# Designing a nanobody against an enterococcal BRCT domain

The target is a BRCT domain-containing protein from Enterococcus sp. HY326, possibly just one domain of it.

Target sequence: MDLINHYIVFTGTLTNFTRQQAHALVYSLNGKPQNTVTTQTTMLVIGVRSVNLLETDTPSKKIQKADILTASGQHIQYLSESQFLELIFDIFLSKQH

Starting nanobody: QVQLQESGGGLVQAGGSLRLSCAVSGSNVTDLNIDWYRQAPGKQRELVASLFIDGTTVYADSVKGRFTITRDNAKNTVYLQMNSLKPEDTAVYYCHADDVSGGRRYRAADYWGQGTQVTVSS

Modelled complex:
């Protein structure tokens, strides 16, 4: 189990990683981190600060672009930072053996 | 260094048509994802249409079938053809570009035009 065939975009600020660290982690697991949403994007990871609960009415352009592509039929998984961490944790557990 | 200049906005009657232009300088238009956003008074800026570097086009549901985004590589320009205009389409329209060639950077460089006003009278 790894991130092969996954094109992953990060938006907002992650509490557990710098953007550089998040991209390096994705590369290490055979995924492809992206700087912007494209027609290849498979996952959008939404950092806590980009979806600030006090400013929830201000969607980012990455979220809007993912939404328009999803409406056109592209399958994009939307993940919180904690859901991304769970995915990474599950991948590492699968490699224990 | 990438600059975007919008033109073509104005006043038009409901049911009419306008074509917006976004002239690109400082990069080839074929290296950019180009988007049109709009912002009506009191509303958030919303994505209207996207043209991806692979030629794929996508549209917000509110404009599907009425708006068409195209690219003229020789003129380094992107167009938004707006047909069957409604008063609800009244907004400032912004051209936006993401430079997808920047794989050596951890954040995409992005660029905005200054906007062009579209007003659709009933």
């Amino acid at each position: 189990m790894d991130l092969i065939n996954h094109y992953i975009v990060f938006t907002g600020t992650l509490t557990n990683f710098t953007r550089q660290q998040a991209h390096a982690l994705v590369y290490s697991l055979n995924g492809k981190p992206q700087n912007t949403v494209t027609t290849q994007t498979t996952m959008l990871v939404i950092g806590v600060r980009s979806v600030n609960l006090l400013e929830t009415d201000t969607p980012s352009k990455k979220i809007q672009k993912a939404d328009i592509l999803t409406a056109s039929g592209q399958h994009i998984q939307y993940l919180s930072e904690s859901q991304f961490l769970e995915l990474i944790f599950d991948i590492f557990l699968s490699k224990q053996h | 260094q990438v600059q975007l200049q919008e033109s073509g906005g104005g006043l038009v009657q409901a049911g009419g048509s306008l074509r917006l232009s976004c002239a690109v300088s400082g990069s080839n238009v074929t290296d950019l994802n180009i988007d049109w956003y709009r912002q009506a008074p009191g509303k958030q800026r919303e994505l209207v249409a996207s043209l991806f570097i692979d030629g794929t086009t996508v549209y917000a549901d509110s404009v599907k079938g009425r708006f068409t985004i195209t690219r003229d590589n020789a003129k380094n320009t992107v167009y938004l053809q707006m047909n069957s205009l409604k008063p609800e389409d009244t907004a400032v329209y912004y051209c936006h570009a993401d430079d997808v060639s920047g794989g050596r950077r951890y954040r995409a460089a992005d660029y905005w035009g200054q906007g062009t006003q579209v007003t659709v009278s009933s």

The site spans a target loop at N35 to T39, a helix running from K61 through I68 to S72, and a helical patch at R19, Q20 and H23. The starting nanobody meets it with its three CDR loops and part of its framework. Residues are numbered sequentially along each chain, not by an antibody scheme.

Every structure here is a prediction, and every verdict on binding is drawn from those structures rather than from measurement. Each variant builds on the best design so far and is compared with it.

## 1. R104->Y

Changing the binder's R104->Y in CDR3 is predicted to improve binding. The arginine has no lasting contact with the target, while the tyrosine rests against target A24 and Y27. A broad ring plausibly suits these hydrophobic neighbors better than a flexible, charged chain. The change is carried forward.

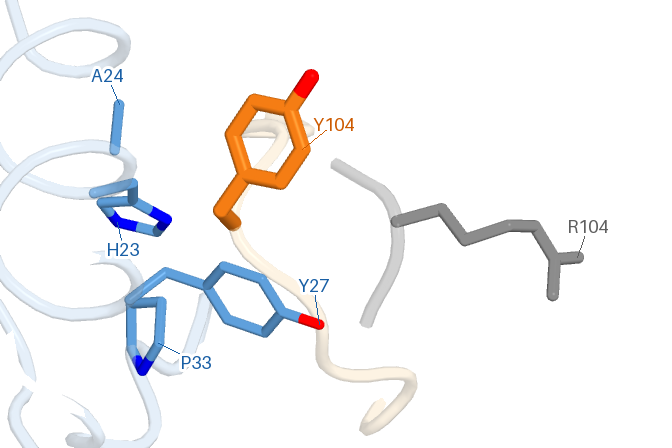
R104->Y beside target H23, A24, Y27 and P33, with the old side chain gray, the new one orange and target residues blue. In every panel, a dashed line is a polar contact in that particular model; the text follows the consensus of the predictions, so the two can differ.

## 2. Y106->V

Y106->V, also in CDR3, is a predicted loss. Valine still reaches target R19 and H23, as tyrosine does, and adds Q20, so its own contacts do not explain the result. Next door, binder R107 loses its backbone hydrogen bond to target N35, which may mean the branched valine disturbs the loop.

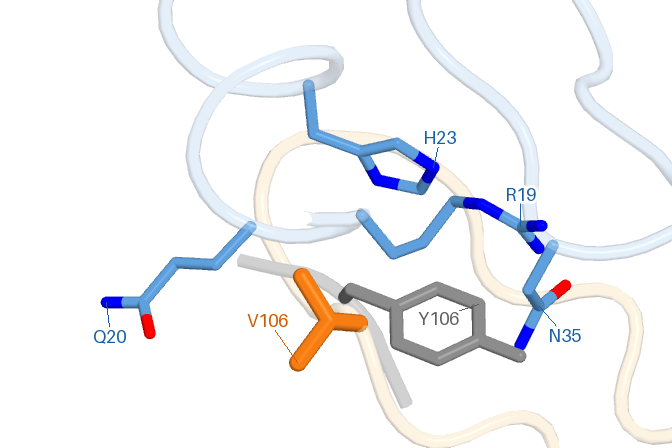
Y106->V with target R19, Q20, H23 and N35.

## 3. V58->N and G102->N

With V58->N in CDR2 and G102->N in CDR3, the nanobody is far less likely to bind, by the model, which can no longer place it reliably. V58 normally lies against target I68, a poor partner for a polar amide. G102 makes no regular contact, but its flexibility may help shape the loop. Either change could be responsible.

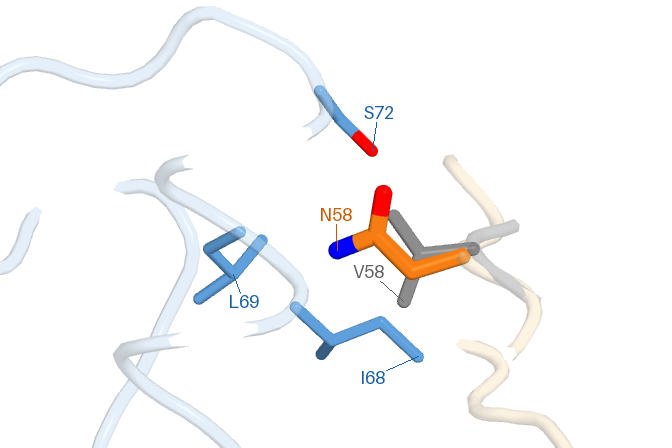
V58->N overlaid on the earlier pose, near target I68, L69 and S72.

## 4. Y104->L

The CDR3 change Y104->L underperforms in silico. Leucine keeps the contact with target A24 but misses Y27, and the binder's framework W112 comes away from target K61. Hydrophobicity alone seems insufficient here, and the ring's reach or shape may matter.

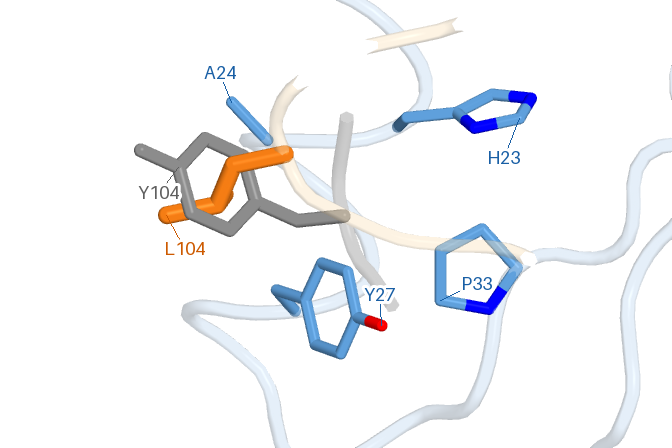
Y104->L among target H23, A24, Y27 and P33.

## 5. G103->R

G103->R in CDR3 makes no clear predicted difference. Glycine only grazes target H23 and P33, and arginine finds no consistent partner. Binder Y104 gains a backbone hydrogen bond to target N35 but leaves Y27, while binder Y106 leaves target R19. These shifts may offset one another, and the change is not kept.

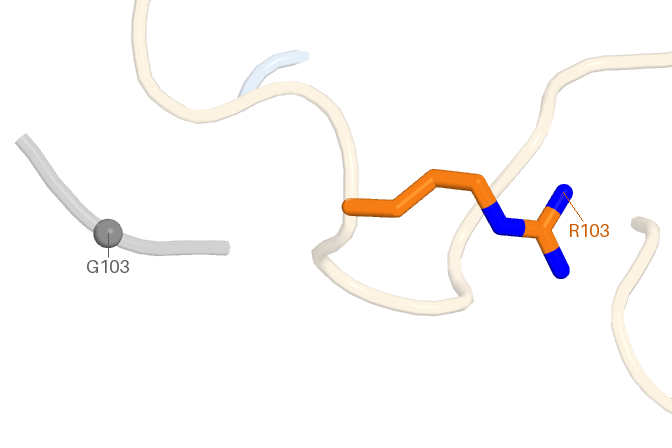
G103->R, with no target residue close enough to draw.

## 6. D98->F and Y104->I

Pairing D98->F with Y104->I in CDR3 is predicted to be very harmful, and the model finds no convincing complex. Phenylalanine cannot reproduce D98's hydrogen bond to target T36 or its salt bridge with K65. Isoleucine removes the ring that meets target A24 and Y27. This variant cannot separate the two effects.

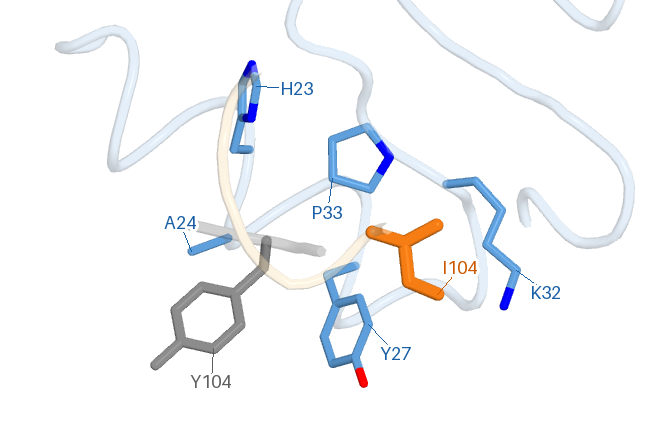
Y104->I overlaid on the earlier pose, near target H23, A24, Y27, K32 and P33.

## 7. D98->I

D98->I alone produces a large predicted loss, with no trustworthy binding orientation. Isoleucine offers a greasy surface where target T36 and K65 had a carboxylate to bond with. Replacing this aspartate is enough to undo the modelled interface, probably because those polar interactions anchor CDR3.

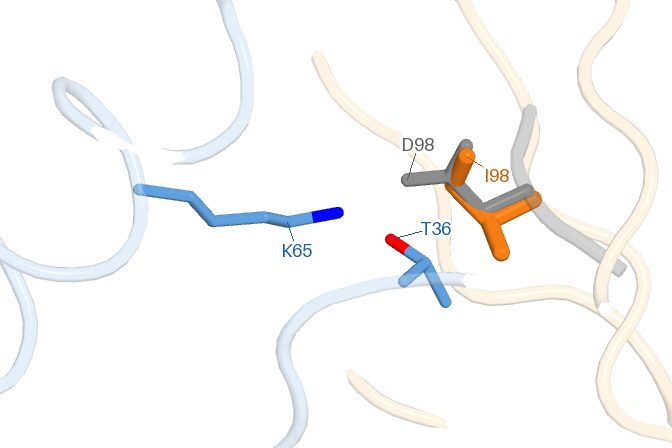
D98->I overlaid on the earlier pose, beside target T36 and K65.

## 8. S50->Y and G102->F

S50->Y in CDR2 and G102->F in CDR3 together are predicted to impair binding severely. The placement of the nanobody becomes uncertain. The small S50 just brushes target K65, so a tyrosine might crowd that lysine, while phenylalanine might restrict the loop at 102. Neither explanation is tested separately.

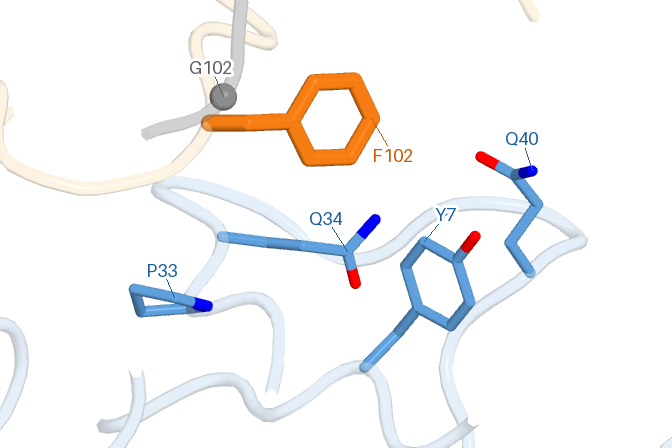
G102->F with target Y7, P33, Q34 and Q40.

## 9. D35->A

The CDR1 change D35->A underperforms badly in silico, leaving no dependable pose. Like D98, binder D35 forms a salt bridge with target K65. Alanine adds no bulk, so the missing carboxylate is the likely cause. The lysine appears to need both aspartates.

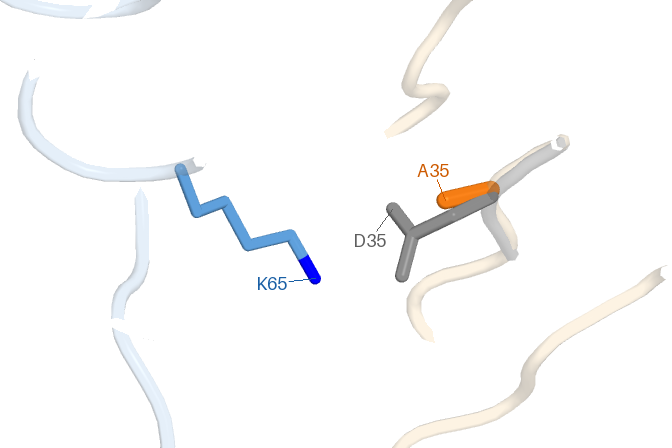
D35->A overlaid on the earlier pose, beside target K65.

## 10. Y59->W

Y59->W in CDR2 is predicted to be harmful. Both rings only skim target I68, so the larger tryptophan buys no extra interface. The contacts do not show why it does worse.

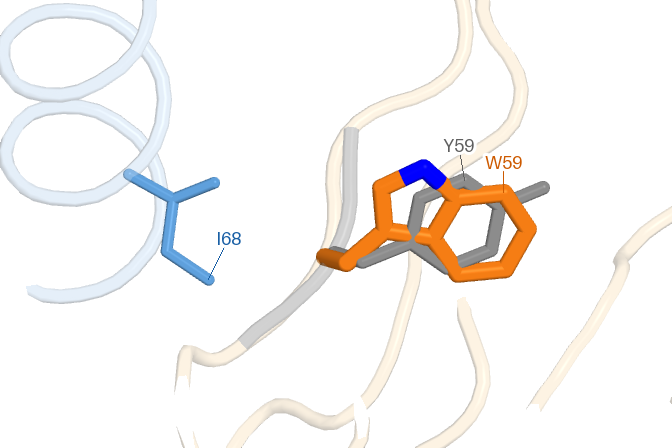
Y59->W near target I68.

## 11. Y106->D

In CDR3, Y106->D is predicted to be harmless, though no improvement, and is not adopted. Aspartate touches target Q20 in place of tyrosine's R19 and H23. The ring is therefore dispensable in the model, and its absence cannot alone explain valine's result. A negative charge may be comfortable near R19, although no salt bridge appears.

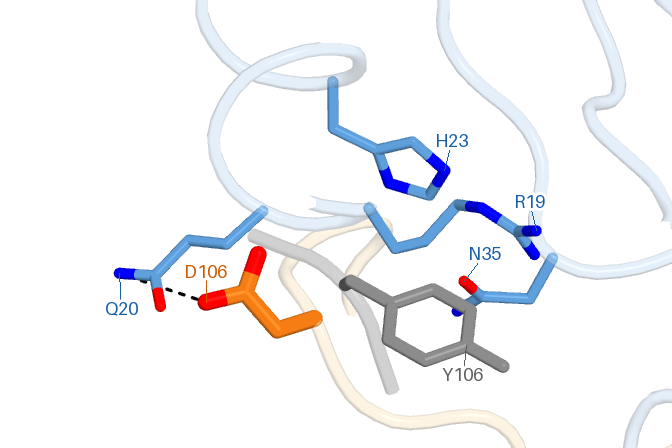
Y106->D with target R19, Q20, H23 and N35.

## 12. R107->E

Reversing a CDR3 charge with R107->E brings a predicted gain. Arginine holds target N35 through a backbone hydrogen bond but carries a positive charge into a positive neighborhood. Glutamate instead forms salt bridges with target R19 and K62, the likely source of the benefit.

Binder A108 now settles against target N35 with a backbone-to-backbone hydrogen bond, and framework Q44 bonds to the backbone of target D57. This becomes the best design so far.

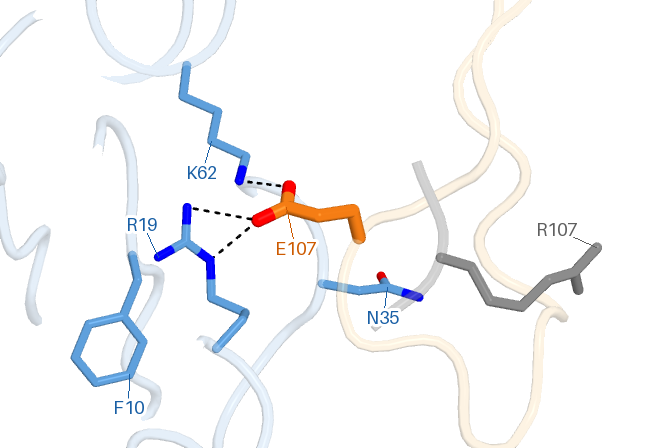
R107->E among target F10, R19, N35 and K62.

## 13. D54->K and D98->Y

Combining D54->K in CDR2 with D98->Y in CDR3 makes the nanobody much less likely to bind, by the model, and no credible complex emerges. The variant gives up the aspartate that hydrogen-bonds to target T39 and the one that engages T36 and K65. Given variant 7, losing D98 could be sufficient, so the effect of K54 remains unknown.

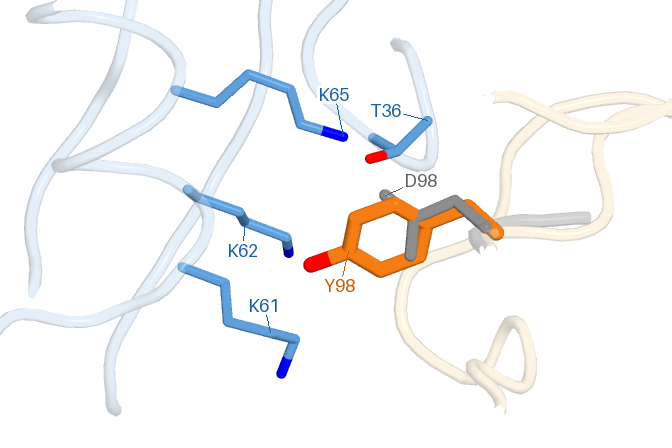
D98->Y overlaid on the earlier pose, near target T36, K61, K62 and K65.

## 14. N33->Y

N33->Y in CDR1 is predicted to impair binding. Asparagine sits lightly against target T36, V37 and K65, whereas tyrosine presses against T38. That firmer contact does not pay off, perhaps because a bulky ring fits poorly so near the K65 salt bridges.

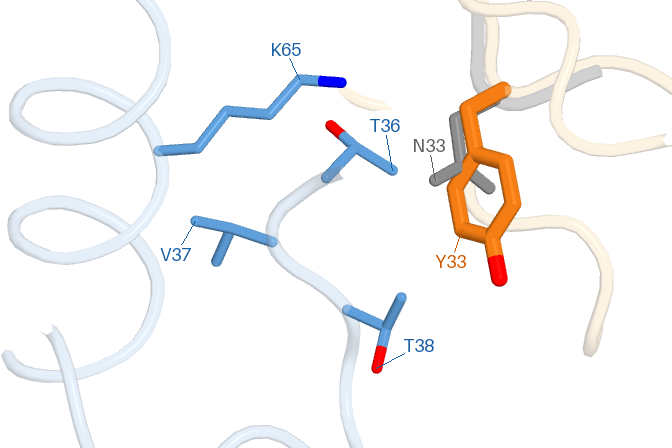
N33->Y beside target T36, V37, T38 and K65.

## 15. Y59->F

The CDR2 change Y59->F performs about equally in silico. Phenylalanine stays on the fringe of target I68, like tyrosine, and also grazes S72. The hydroxyl seems to contribute little, but removing it offers no advantage, so Y59 stays.

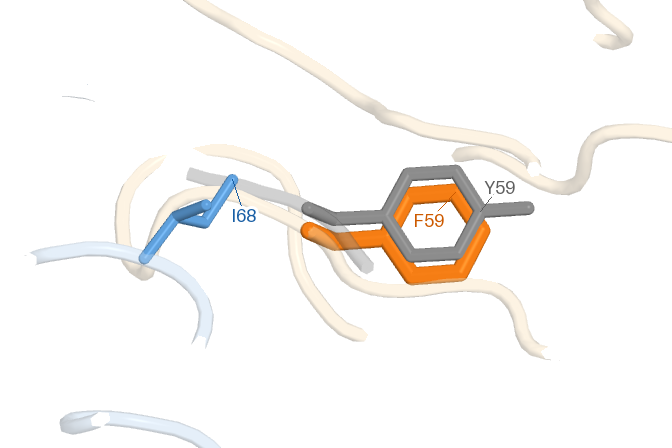
Y59->F near target I68.

## 16. D110->N

D110->N in CDR3 is predicted to be neutral. The salt bridge with target K61 disappears, but the similarly sized asparagine still lies against that lysine. Charge pairing seems to matter much less here than at K65. The design retains D110.

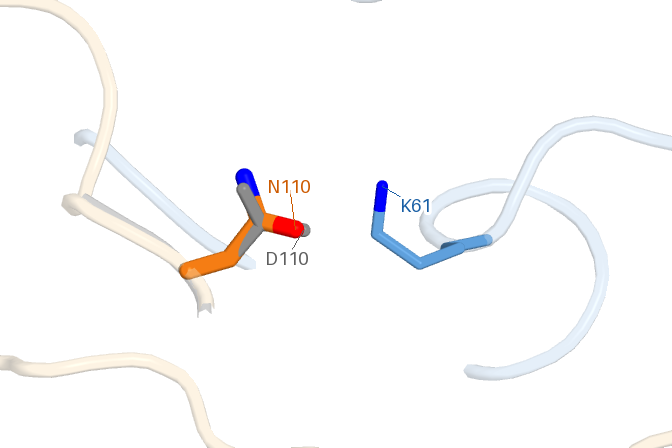
D110->N beside target K61.

## 17. G103->R and R105->A

Together, G103->R and R105->A in CDR3 yield neither a predicted gain nor a loss. Position 103 stays clear of the target with either residue. R105 only brushes target N35, and alanine makes similarly faint contact with N35 and H23. Both positions look peripheral, and the pair is set aside.

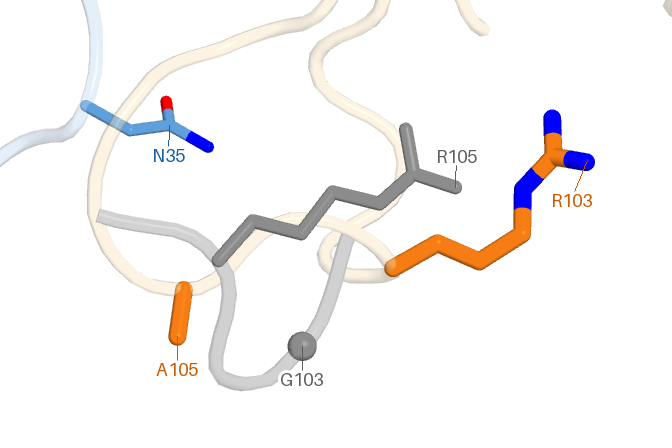
R105->A and G103->R with target N35.

## 18. N33->D and G103->R

N33->D in CDR1 with G103->R in CDR3 is predicted to be helpful, and both changes are carried forward. R103 again has no regular target partner. D33 lightly touches target V37, T38 and K65, much as asparagine touches T36, V37 and K65.

Added negative charge near K65 could explain the gain, although no new salt bridge appears. The neutral results in variants 5 and 17 also point toward D33, but it is never tested without R103.

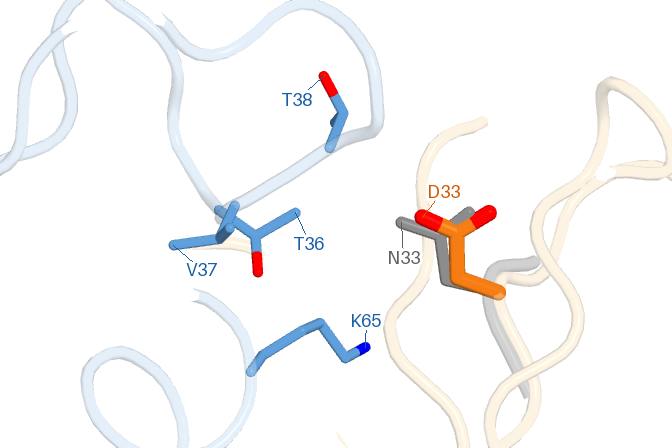
N33->D beside target T36, V37, T38 and K65.

## 19. F52->D and A108->N

F52->D in CDR2 plus A108->N in CDR3 is a large predicted loss, and the model cannot settle on a pose. F52 covers target T38, T39, K65 and L69, a surface that a small, charged aspartate would struggle to fill. A108 fits against target N35 and T36, where asparagine might crowd the backbone pairing with N35. The damage cannot be assigned to either alone.

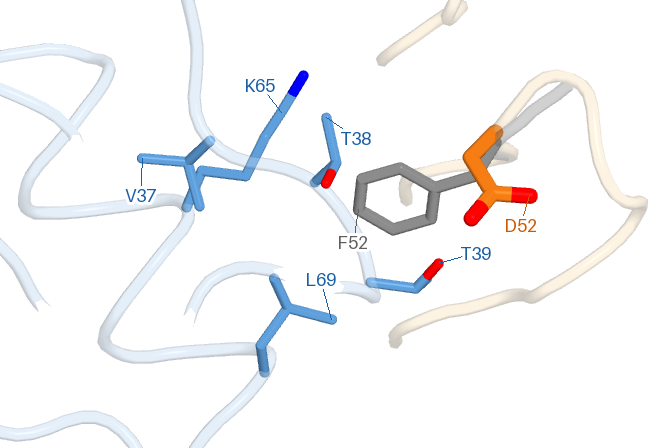
F52->D overlaid on the earlier pose, among target V37, T38, T39, K65 and L69.

## The final design

Variant 18 is the best overall, carrying N33->D, G103->R, R104->Y and R107->E. It far outperforms the starting nanobody in silico, and its interface is predicted with confidence.

Final sequence: QVQLQESGGGLVQAGGSLRLSCAVSGSNVTDLDIDWYRQAPGKQRELVASLFIDGTTVYADSVKGRFTITRDNAKNTVYLQMNSLKPEDTAVYYCHADDVSGRYRYEAADYWGQGTQVTVSS

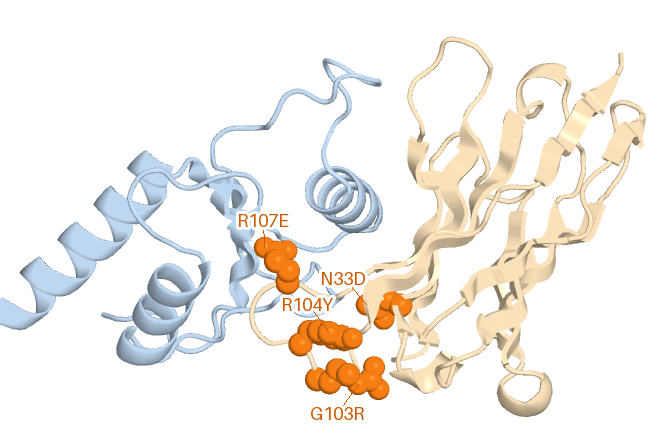
The final complex, with the target pale blue, the binder pale orange and side chains that differ from the start as orange spheres.

## What this target wants from a binder

Above all, the predictions favor well-placed acidic side chains. Binder D35 and D98 pair with target K65, and E107 bridges target R19 and K62. Aspartate at binder position 33 may add to this, while the charge at 110 appears optional.

Around them, the models keep binder L47, F52 and V58 against the target helix bearing K65, I68 and L69, with H96 and W112 against target K61 and a small A108 beside target N35. These roles rest on modelled contacts, since none is changed alone. At binder position 104, tyrosine beats arginine and leucine, although in the final model it holds target N35 through a backbone bond rather than resting on A24 and Y27.

The predictions argue against nonpolar replacements for binder D35 or D98, arginine at 107, valine at 106, tyrosine at 33 and tryptophan at 59. Replacing binder G102 also calls for caution, though it is only tested alongside other changes.